# Editing a minibinder against the restriction endonuclease HpaII

A glutamate projects from a helix of our target, the Bacteroidota restriction endonuclease HpaII, toward arginines on an 85-residue minibinder. Around it lie a neighbouring helix and a leucine-rich strand, which together form the site. Every structure and binding effect described here is computed, and none is measured.

Target sequence: MLTGNIGEWSEPYALLKLIVDKKLHLGEENFKKVEDVFYPILKIIRNEKDRNVSFSYEDELIIITDGKLLLKIPIYEFIENTKLCLNEIKAKKKSKGAFSIPQIEIFLNSFSINTLKAKSKLKNDITIQIEDPNSFLMPTLGFSVKSQLGRPATLVNASGATNFTFLIKGNYLDESIILKINDAKEFSEKIEIIKNSGASLEFEKVDNEVFVTNLQTVDFNFSKILAEVILMFYTNNISSENTIPKFITKIEEINPIGYNLSINSKMYEMMMKKFLTDYALGMRAAEVWTRDYQATGGYLIVKDDGELICYHFYFTKNFENYLYQNTKLETGDPKKHNFGKIYEENGKQKIKLNLQIRFIK

Starting binder sequence: MDDDDAAIVRAARLLRRRDDKDFRRLFRAFIRAVSGGGDPEALRKFRKELVKVFRKRDKDDDDKEVFEILEYVLARRYGIYIEFI

Modelled complex:
Amino acid sequence: MLTGNIGEWSEPYALLKLIVDKKLHLGEENFKKVEDVFYPILKIIRNEKDRNVSFSYEDELIIITDGKLLLKIPIYEFIENTKLCLNEIKAKKKSKGAFSIPQIEIFLNSFSINTLKAKSKLKNDITIQIEDPNSFLMPTLGFSVKSQLGRPATLVNASGATNFTFLIKGNYLDESIILKINDAKEFSEKIEIIKNSGASLEFEKVDNEVFVTNLQTVDFNFSKILAEVILMFYTNNISSENTIPKFITKIEEINPIGYNLSINSKMYEMMMKKFLTDYALGMRAAEVWTRDYQATGGYLIVKDDGELICYHFYFTKNFENYLYQNTKLETGDPKKHNFGKIYEENGKQKIKLNLQIRFIK
Amino acid sequence: MDDDDAAIVRAARLLRRRDDKDFRRLFRAFIRAVSGGGDPEALRKFRKELVKVFRKRDKDDDDKEVFEILEYVLARRYGIYIEFI
Repeated sequence: MLTGNIGEWSEPYALLKLIVDKKLHLGEENFKKVEDVFYPILKIIRNEKDRNVSFSYEDELIIITDGKLLLKIPIYEFIENTKLCLNEIKAKKKSKGAFSIPQIEIFLNSFSINTLKAKSKLKNDITIQIEDPNSFLMPTLGFSVKSQLGRPATLVNASGATNFTFLIKGNYLDESIILKINDAKEFSEKIEIIKNSGASLEFEKVDNEVFVTNLQTVDFNFSKILAEVILMFYTNNISSENTIPKFITKIEEINPIGYNLSINSKMYEMMMKKFLTDYALGMRAAEVWTRDYQATGGYLIVKDDGELICYHFYFTKNFENYLYQNTKLETGDPKKHNFGKIYEENGKQKIKLNLQIRFIK
Repeated sequence: MDDDDAAIVRAARLLRRRDDKDFRRLFRAFIRAVSGGGDPEALRKFRKELVKVFRKRDKDDDDKEVFEILEYVLARRYGIYIEFI
């Protein structure tokens, strides 16, 4: 019997809903459909471990093949089961545990889908071929499914590789002050104690050399830009104000790199959008980033009302804006990722601060 | 007895002669679907079991006659198309 949480059941729900909709709708930053913009679906591909299952249309029938079987199933079965699936997911709203939907499991199994989560080397949950009437292309786009019915996902997971090391400059901190800093629960309090002791934080390095190299593909100075953003976040950690655009607005005022913002006022915004996009397309902190983008990469969003919208790199500006407007900084686990305590190395006092970025919805 | 009813009887006979676990489940699901007069849930369970069996077989399998008559019955009686490629 298949069991999963709300997010896991949202994946087969999204498949069923796409089949019923026959259209792919582009989303605006506010999760509204872009008015009068949709793309007909030609084919949907959902990978199982040992096969690809594809879905296409013939009149009122859904044509399904897994390479070994061909099925034609009336669309009304998909309409009925899509409604059932959504109702069952909504009935488990705020559930923390896994649950089953036996009727949906039977339906999925009846057309060669045996898992809740797609198995793909490309890490796409679902792949959709659309008709683009503006370009006369029929691109095949890969998506990760995200659900507003469940918990918001991370974009940049905290790890030891996302630690940034800062030197303590100015007055040398004595043991009693270090204990006070290390015992403080709030990072803003830690930073305040450091400053009140006559010291300051100076960015030294990104801890992982692979991550440094990856950040340089965004911009040579991007490590320093992120270090400034991180320091602002930990100094003034107020959750309602921890959105990426708010920090970039403040960085633009400071202009720590010294770019000529009279020529291009969007320098920092553009670099941040590029970074978020690269991470969404596969950049990781500890693996060399070669810009080997998936041919298809993006997000298919299951909204609270069960409607679908997408954000995909094929629609580059829309995808960048979505990532920029819908992400925030947050604090990871300091014990798990080894940051937030004063330590000494080669006669210098230091503290690590960590990068973690999460979707707001 | 019309051609569709004769196909159902033959399919039941061929399925009953099978002695492995998957075919026994398929046989039970088939009988429930037929006895239920085409109840949608019973048909989905039958389709599920049929897909499971078809996935385990090759096109040149000794079970080809059973698969062909089941394809015929599903299409003719229930409007459900499944084909072993």

That glutamate is the target's Glu77, and it initially forms salt bridges with Arg44 and Arg47 on the binder's third helix. This helix runs across the site, while the binder's C-terminal strand pairs with the target backbone from Lys68 to Lys72. All edits are to the binder, and each step is made from, and compared with, the best design so far.

## Step 1: R47E, R57W and I85L

Predicted binding affinity following R47E, R57W and I85L turns out far lower. The variant has no reliable placement on the target, so only the old contacts can guide us.

Binder Arg47 pairs with target Glu77, hydrogen-bonds to Ser110 and lies against Leu71 and Ile73. A glutamate here would face a like charge, a plausible source of trouble. However, the binder's Arg57 and Ile85, both hydrogen-bonded to the backbone of target Lys68, change too, so the cause is not isolated. The starting design stays.

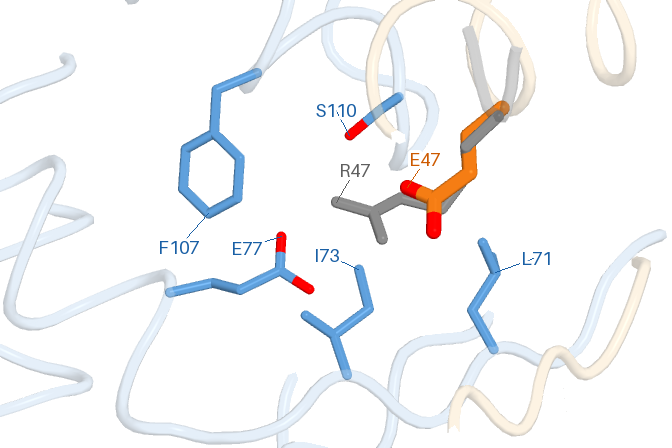
R47E near Leu71, Ile73, Glu77 and Ser110, with the old side chain gray, the new one orange and target residues blue. The close-ups each come from a single predicted structure, whose polar contacts are dashed; the text follows the consensus of the predictions, so the two can differ.

## Step 2: R44F and V51L

The prediction is that R44F and V51L together strengthen binding. Binder position 44 gives up its salt bridges to target Glu77 and Glu80, and the new phenylalanine rests against Glu77, Ile106, Phe107 and Ser110. Further along the helix, Leu51 keeps valine's contact with target Leu69 and reaches Phe111 in place of Ser112.

Both edits probably bury more nonpolar surface, which can be worth more than salt bridges exposed to water, though we cannot divide the credit. Binder Arg55 also loses its salt bridge to target Asp50 and gains a hydrogen bond to Ser112. Both edits carry forward.

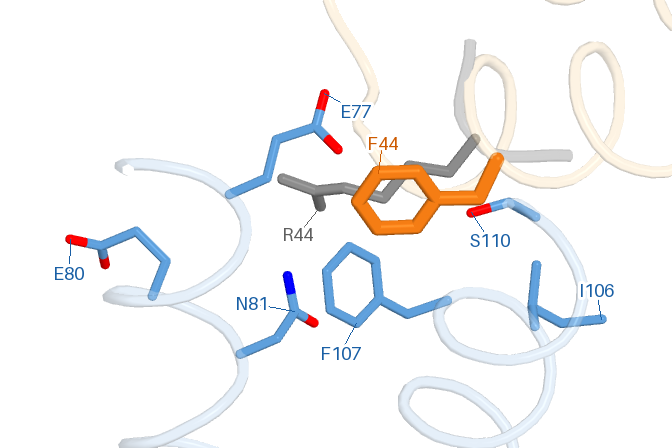
R44F with target Glu77, Glu80, Ile106, Phe107 and Ser110.

## Step 3: K45E and R47L

Judged against the best design so far, the K45E and R47L variant's predicted hold on the target is far looser. Binder Leu47 still touches target Ser110, but it cannot make arginine's hydrogen bonds or its salt bridge to Glu77, and it no longer reaches Leu71 or Ile73. Binder Glu45 only grazes target Ile106, where the lysine had packed.

Binder Leu51 also loses target Phe111. The missing polar bonds at position 47 are a likely cause, suggesting that nonpolar side chains do not suit every part of this site. Neither edit is kept.

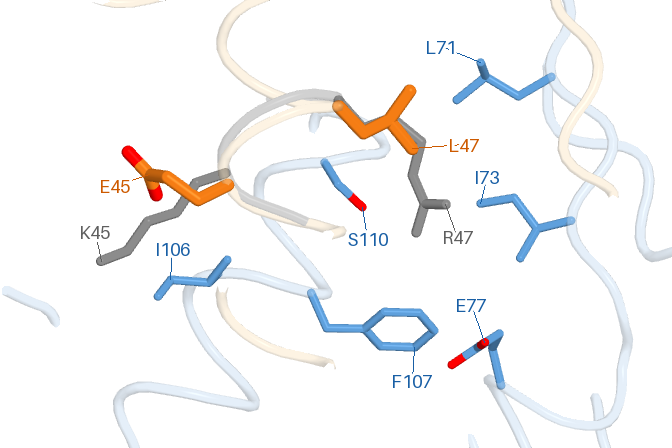
R47L and K45E with target Leu71, Ile73, Glu77, Ile106 and Ser110.

## Step 4: F54L and Y78R

The computed outcome of F54L and Y78R for engagement of the target is a large loss, with no dependable bound structure. Binder Phe54 lies on target Leu69, and a smaller leucine may cover it less well. Binder Tyr78, on the fourth helix, only brushes target Pro74 and Tyr76, so its contacts explain little. Both edits are dropped.

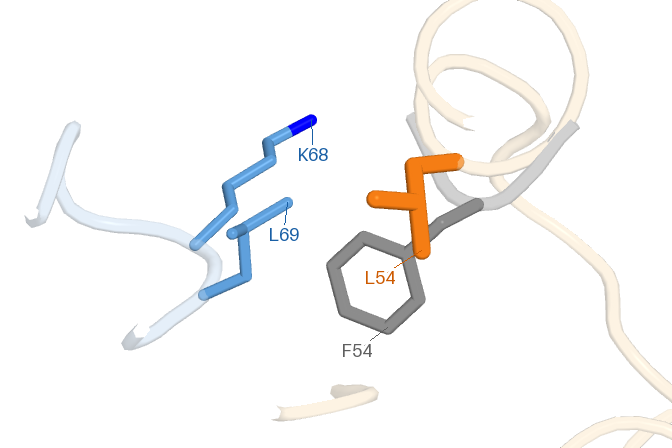
F54L beside target Lys68 and Leu69.

## Step 5: E41M, K45A and I80V

Predicted affinity following E41M, K45A and I80V comes out higher. Binder Glu41 hardly reached target Ile106, whereas Met41 settles against Pro102, Gln103 and Ile106. A flexible, uncharged side chain seems well suited to this largely nonpolar stretch of helix.

Binder Ala45 maintains contact with Ile106 despite its small size, and Val80, in a loop, stays as marginal to the interface as isoleucine was. The methionine offers the clearest explanation, but it is not tested alone. All three edits carry forward.

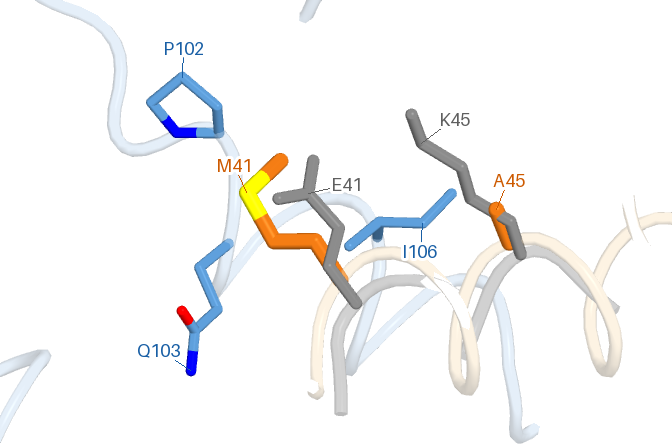
E41M and K45A with target Pro102, Gln103 and Ile106.

## Step 6: L51K and V80A

The expectation is that L51K and V80A greatly weaken binding, and no convincing complex emerges. In the best design so far, binder Leu51 nestles among target Leu69, Leu71, Ser110 and Phe111. Lysine would bring a charge into these mostly nonpolar surroundings, probably shedding water without finding a partner. Binder Val80 scarcely meets the target, although shortening it could affect the binder's own packing. Neither edit is retained.

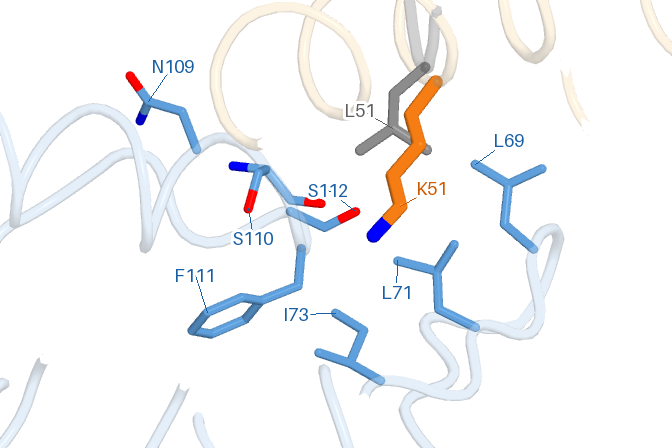
L51K among target Leu69, Leu71, Ser110 and Phe111.

## Step 7: F44I, R55M and Y78R

Set against the best design so far, the variant with F44I, R55M and Y78R has a much looser predicted grip and no trustworthy position. Isoleucine would replace the flat ring of binder Phe44, which now lies against target Asn81, Ile106 and Phe107. Methionine cannot reproduce binder Arg55's salt bridge to target Asp66 or its hydrogen bond to Ser112.

Either change could matter, and Y78R was also part of the loss in step 4. All three are set aside.

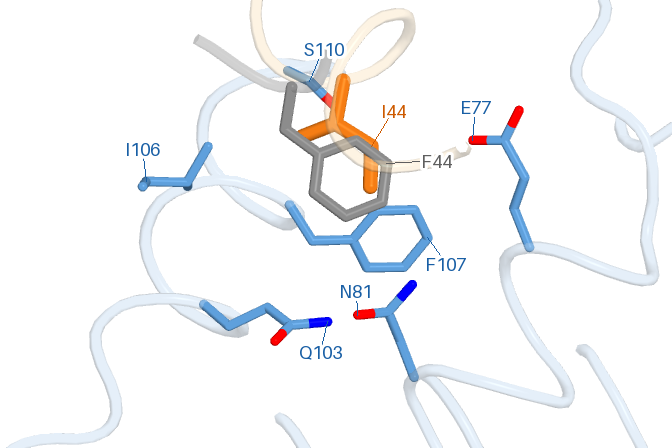
F44I with target Asn81, Ile106 and Phe107.

## Step 8: K48R, Y78V and F84R

For K48R, Y78V and F84R, the modelled result is a large loss of engagement, leaving the binding arrangement uncertain. Binder Lys48 rests on target Ile106 and Asn109, and arginine keeps its charge but has a broader tip. F84R is more drastic, putting a charge where the binder's strand offers a ring to target Leu69. That may be the greater cost, though Y78V also removes a bulky side chain from the binder's fourth helix. The edits are discarded.

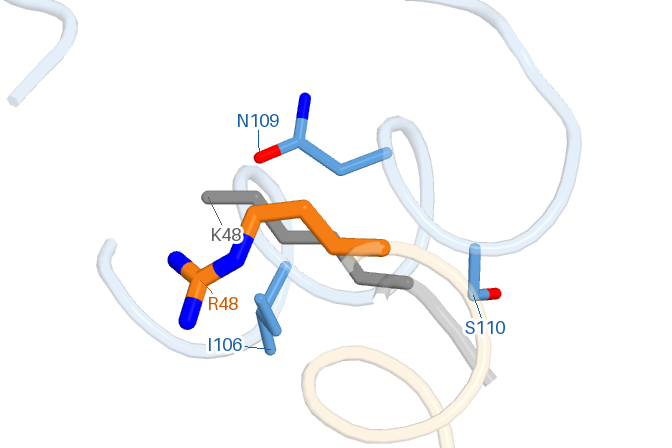
K48R beside target Ile106, Asn109 and Ser110.

## Step 9: F54W, R55K and E83I

With F54W, R55K and E83I, predicted affinity is far lower, and the variant cannot be placed with confidence. Tryptophan at binder position 54 may fit target Leu69 less well than phenylalanine does. Lys55 stays positive, but it may lack the reach and hydrogen-bonding groups to serve both target Asp66 and Ser112.

Binder Glu83 bonds to target Leu70 through its backbone, which isoleucine could also do, so this contact gives no reason for the loss. None of the edits is kept.

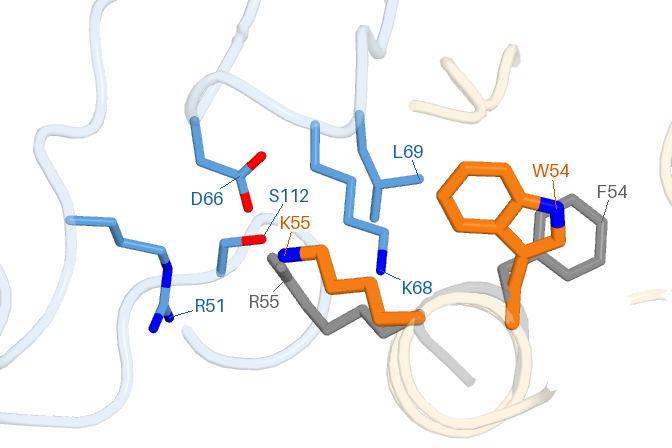
R55K and F54W with target Arg51, Asp66, Leu69 and Ser112.

## Step 10: M41V, F44R and K48W

The forecast is that M41V, F44R and K48W weaken binding greatly. Binder Arg44 regains its salt bridges to target Glu77 and Glu80 but leaves Ile106. Of the earlier contacts at the other edited positions, Val41 retains only target Gln103, and Trp48 only Asn109.

Every edited position thus lets go of target Ile106, as does the unedited binder Ala45. The likely lesson is that restored charge pairs do not make up for uncovering this nonpolar side chain. The best design so far stands.

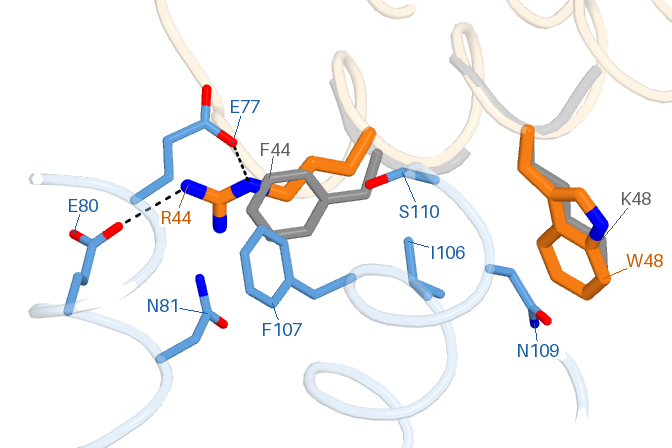
F44R and K48W with target Glu77, Glu80, Ile106, Phe107 and Asn109.

## Step 11: E83A and F84H

Compared with the best design so far, the E83A and F84H variant is predicted to hold the target far more loosely, with no credible docking. Histidine keeps a ring at binder position 84, but a smaller, more polar one that probably suits target Leu69 less well. Alanine could preserve the backbone bond from binder position 83 to target Leu70, though it favors helices and might unsettle the strand. Neither edit carries forward.

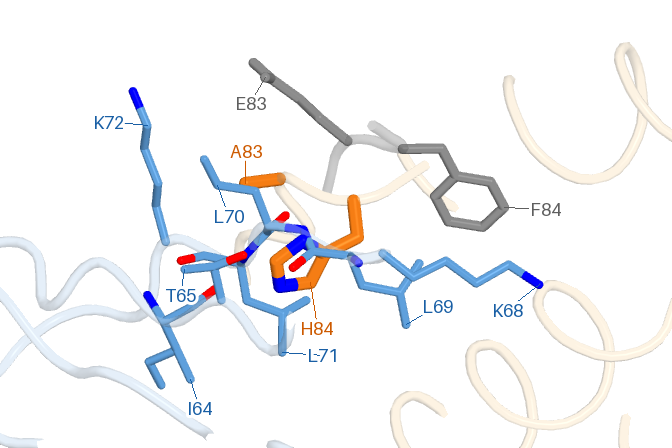
E83A and F84H along target Lys68, Leu69, Leu70 and Leu71.

## Step 12: A45G, R55Y and F84Q

The predicted effect of A45G, R55Y and F84Q on engagement is a large loss, and the bound geometry is unresolved. Glycine removes the binder methyl group that touches target Ile106 and tends to destabilize helices. Tyr55 has no positive charge for target Asp66, and Gln84 presents another polar group to Leu69. Any of these could contribute, and all are dropped.

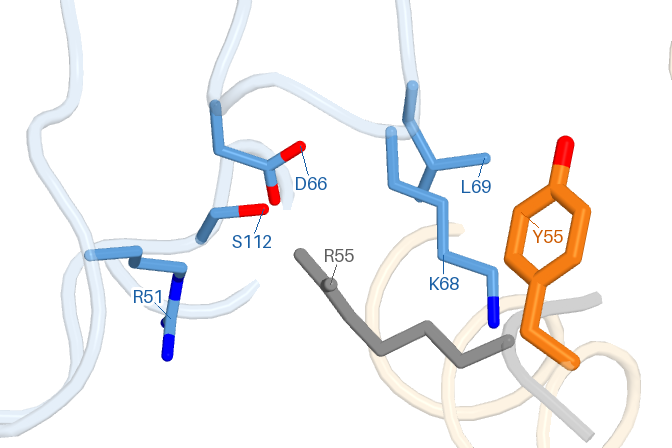
R55Y with target Arg51, Asp66, Lys68 and Ser112.

## Step 13: R47Y, R55K and V80I

Computed affinity following R47Y, R55K and V80I turns out far lower, again without a reliable complex. Tyrosine at binder position 47 can hydrogen-bond but cannot form a salt bridge with target Glu77, and R55K repeats an edit from step 9. V80I restores a residue that earlier bound models accommodated, so suspicion falls mainly on replacing the arginines. The edits are not kept.

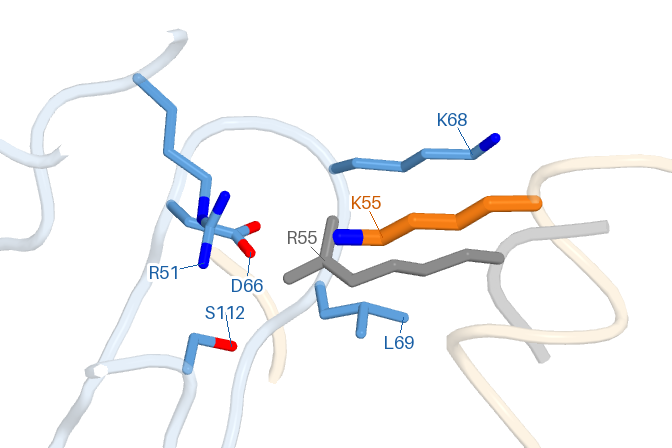
R55K with target Arg51, Asp66, Lys68 and Ser112.

## Step 14: F44Y and Y81E

The prediction is that F44Y and Y81E leave binding about unchanged. Binder Tyr44 stays against target Ile106 and Phe107, and now hydrogen-bonds to Asn81. Binder Glu81 loses tyrosine's contact with target Leu61, but still lies against Lys72 and keeps the backbone bond to it.

Both edits may be tolerated, or a gain from one may offset a loss from the other. With no clear advantage, neither is adopted.

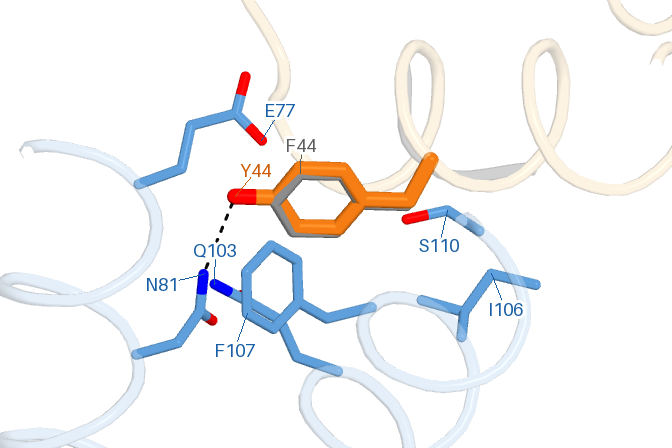
F44Y with target Asn81, Ile106 and Phe107.

## The resulting design

The best design overall comes from step 5 and carries E41M, R44F, K45A, V51L and I80V. Its interface is modelled with confidence, and it is predicted to bind far better than the starting design.

Final binder sequence: MDDDDAAIVRAARLLRRRDDKDFRRLFRAFIRAVSGGGDPMALFAFRKELLKVFRKRDKDDDDKEVFEILEYVLARRYGVYIEFI

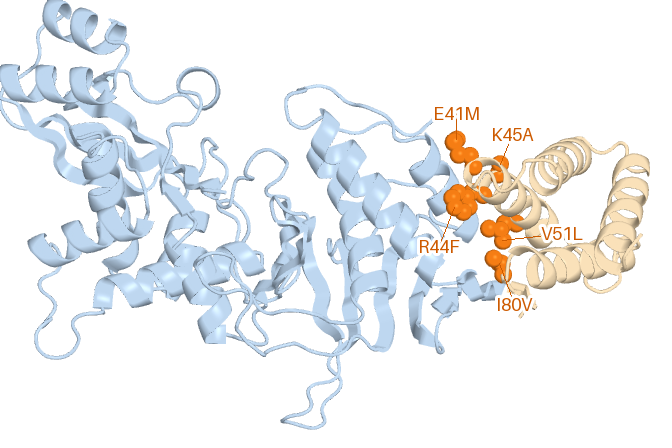
The whole final complex, with the target pale blue, the binder pale orange and side chains that differ from the start as orange spheres.

## What this target wants from a binder

Because every step combines edits, preferences at single positions are inferences. The predictions favor nonpolar cover for the target helix around Ile106 and Phe107, with methionine at binder position 41 and an aromatic ring, phenylalanine or perhaps tyrosine, at 44. Alanine at 45 and lysine at 48 complete that cover. Around target Leu69, they favor leucine at binder position 51, which also reaches Leu71 and Phe111, and phenylalanines at 54 and 84.

They also favor keeping binder Arg47 for target Glu77 and Ser110, and binder Arg55 for Asp66 and Ser112, even though it sits near the target's positive Arg51. Binder positions 81, 83 and 85 should maintain their backbone pairing with target Lys72, Leu70 and Lys68.

The changes to avoid, on these predictions, are replacing either arginine, putting charged or polar side chains at binder positions 51 or 84, and uncovering target Ile106, even in exchange for salt bridges.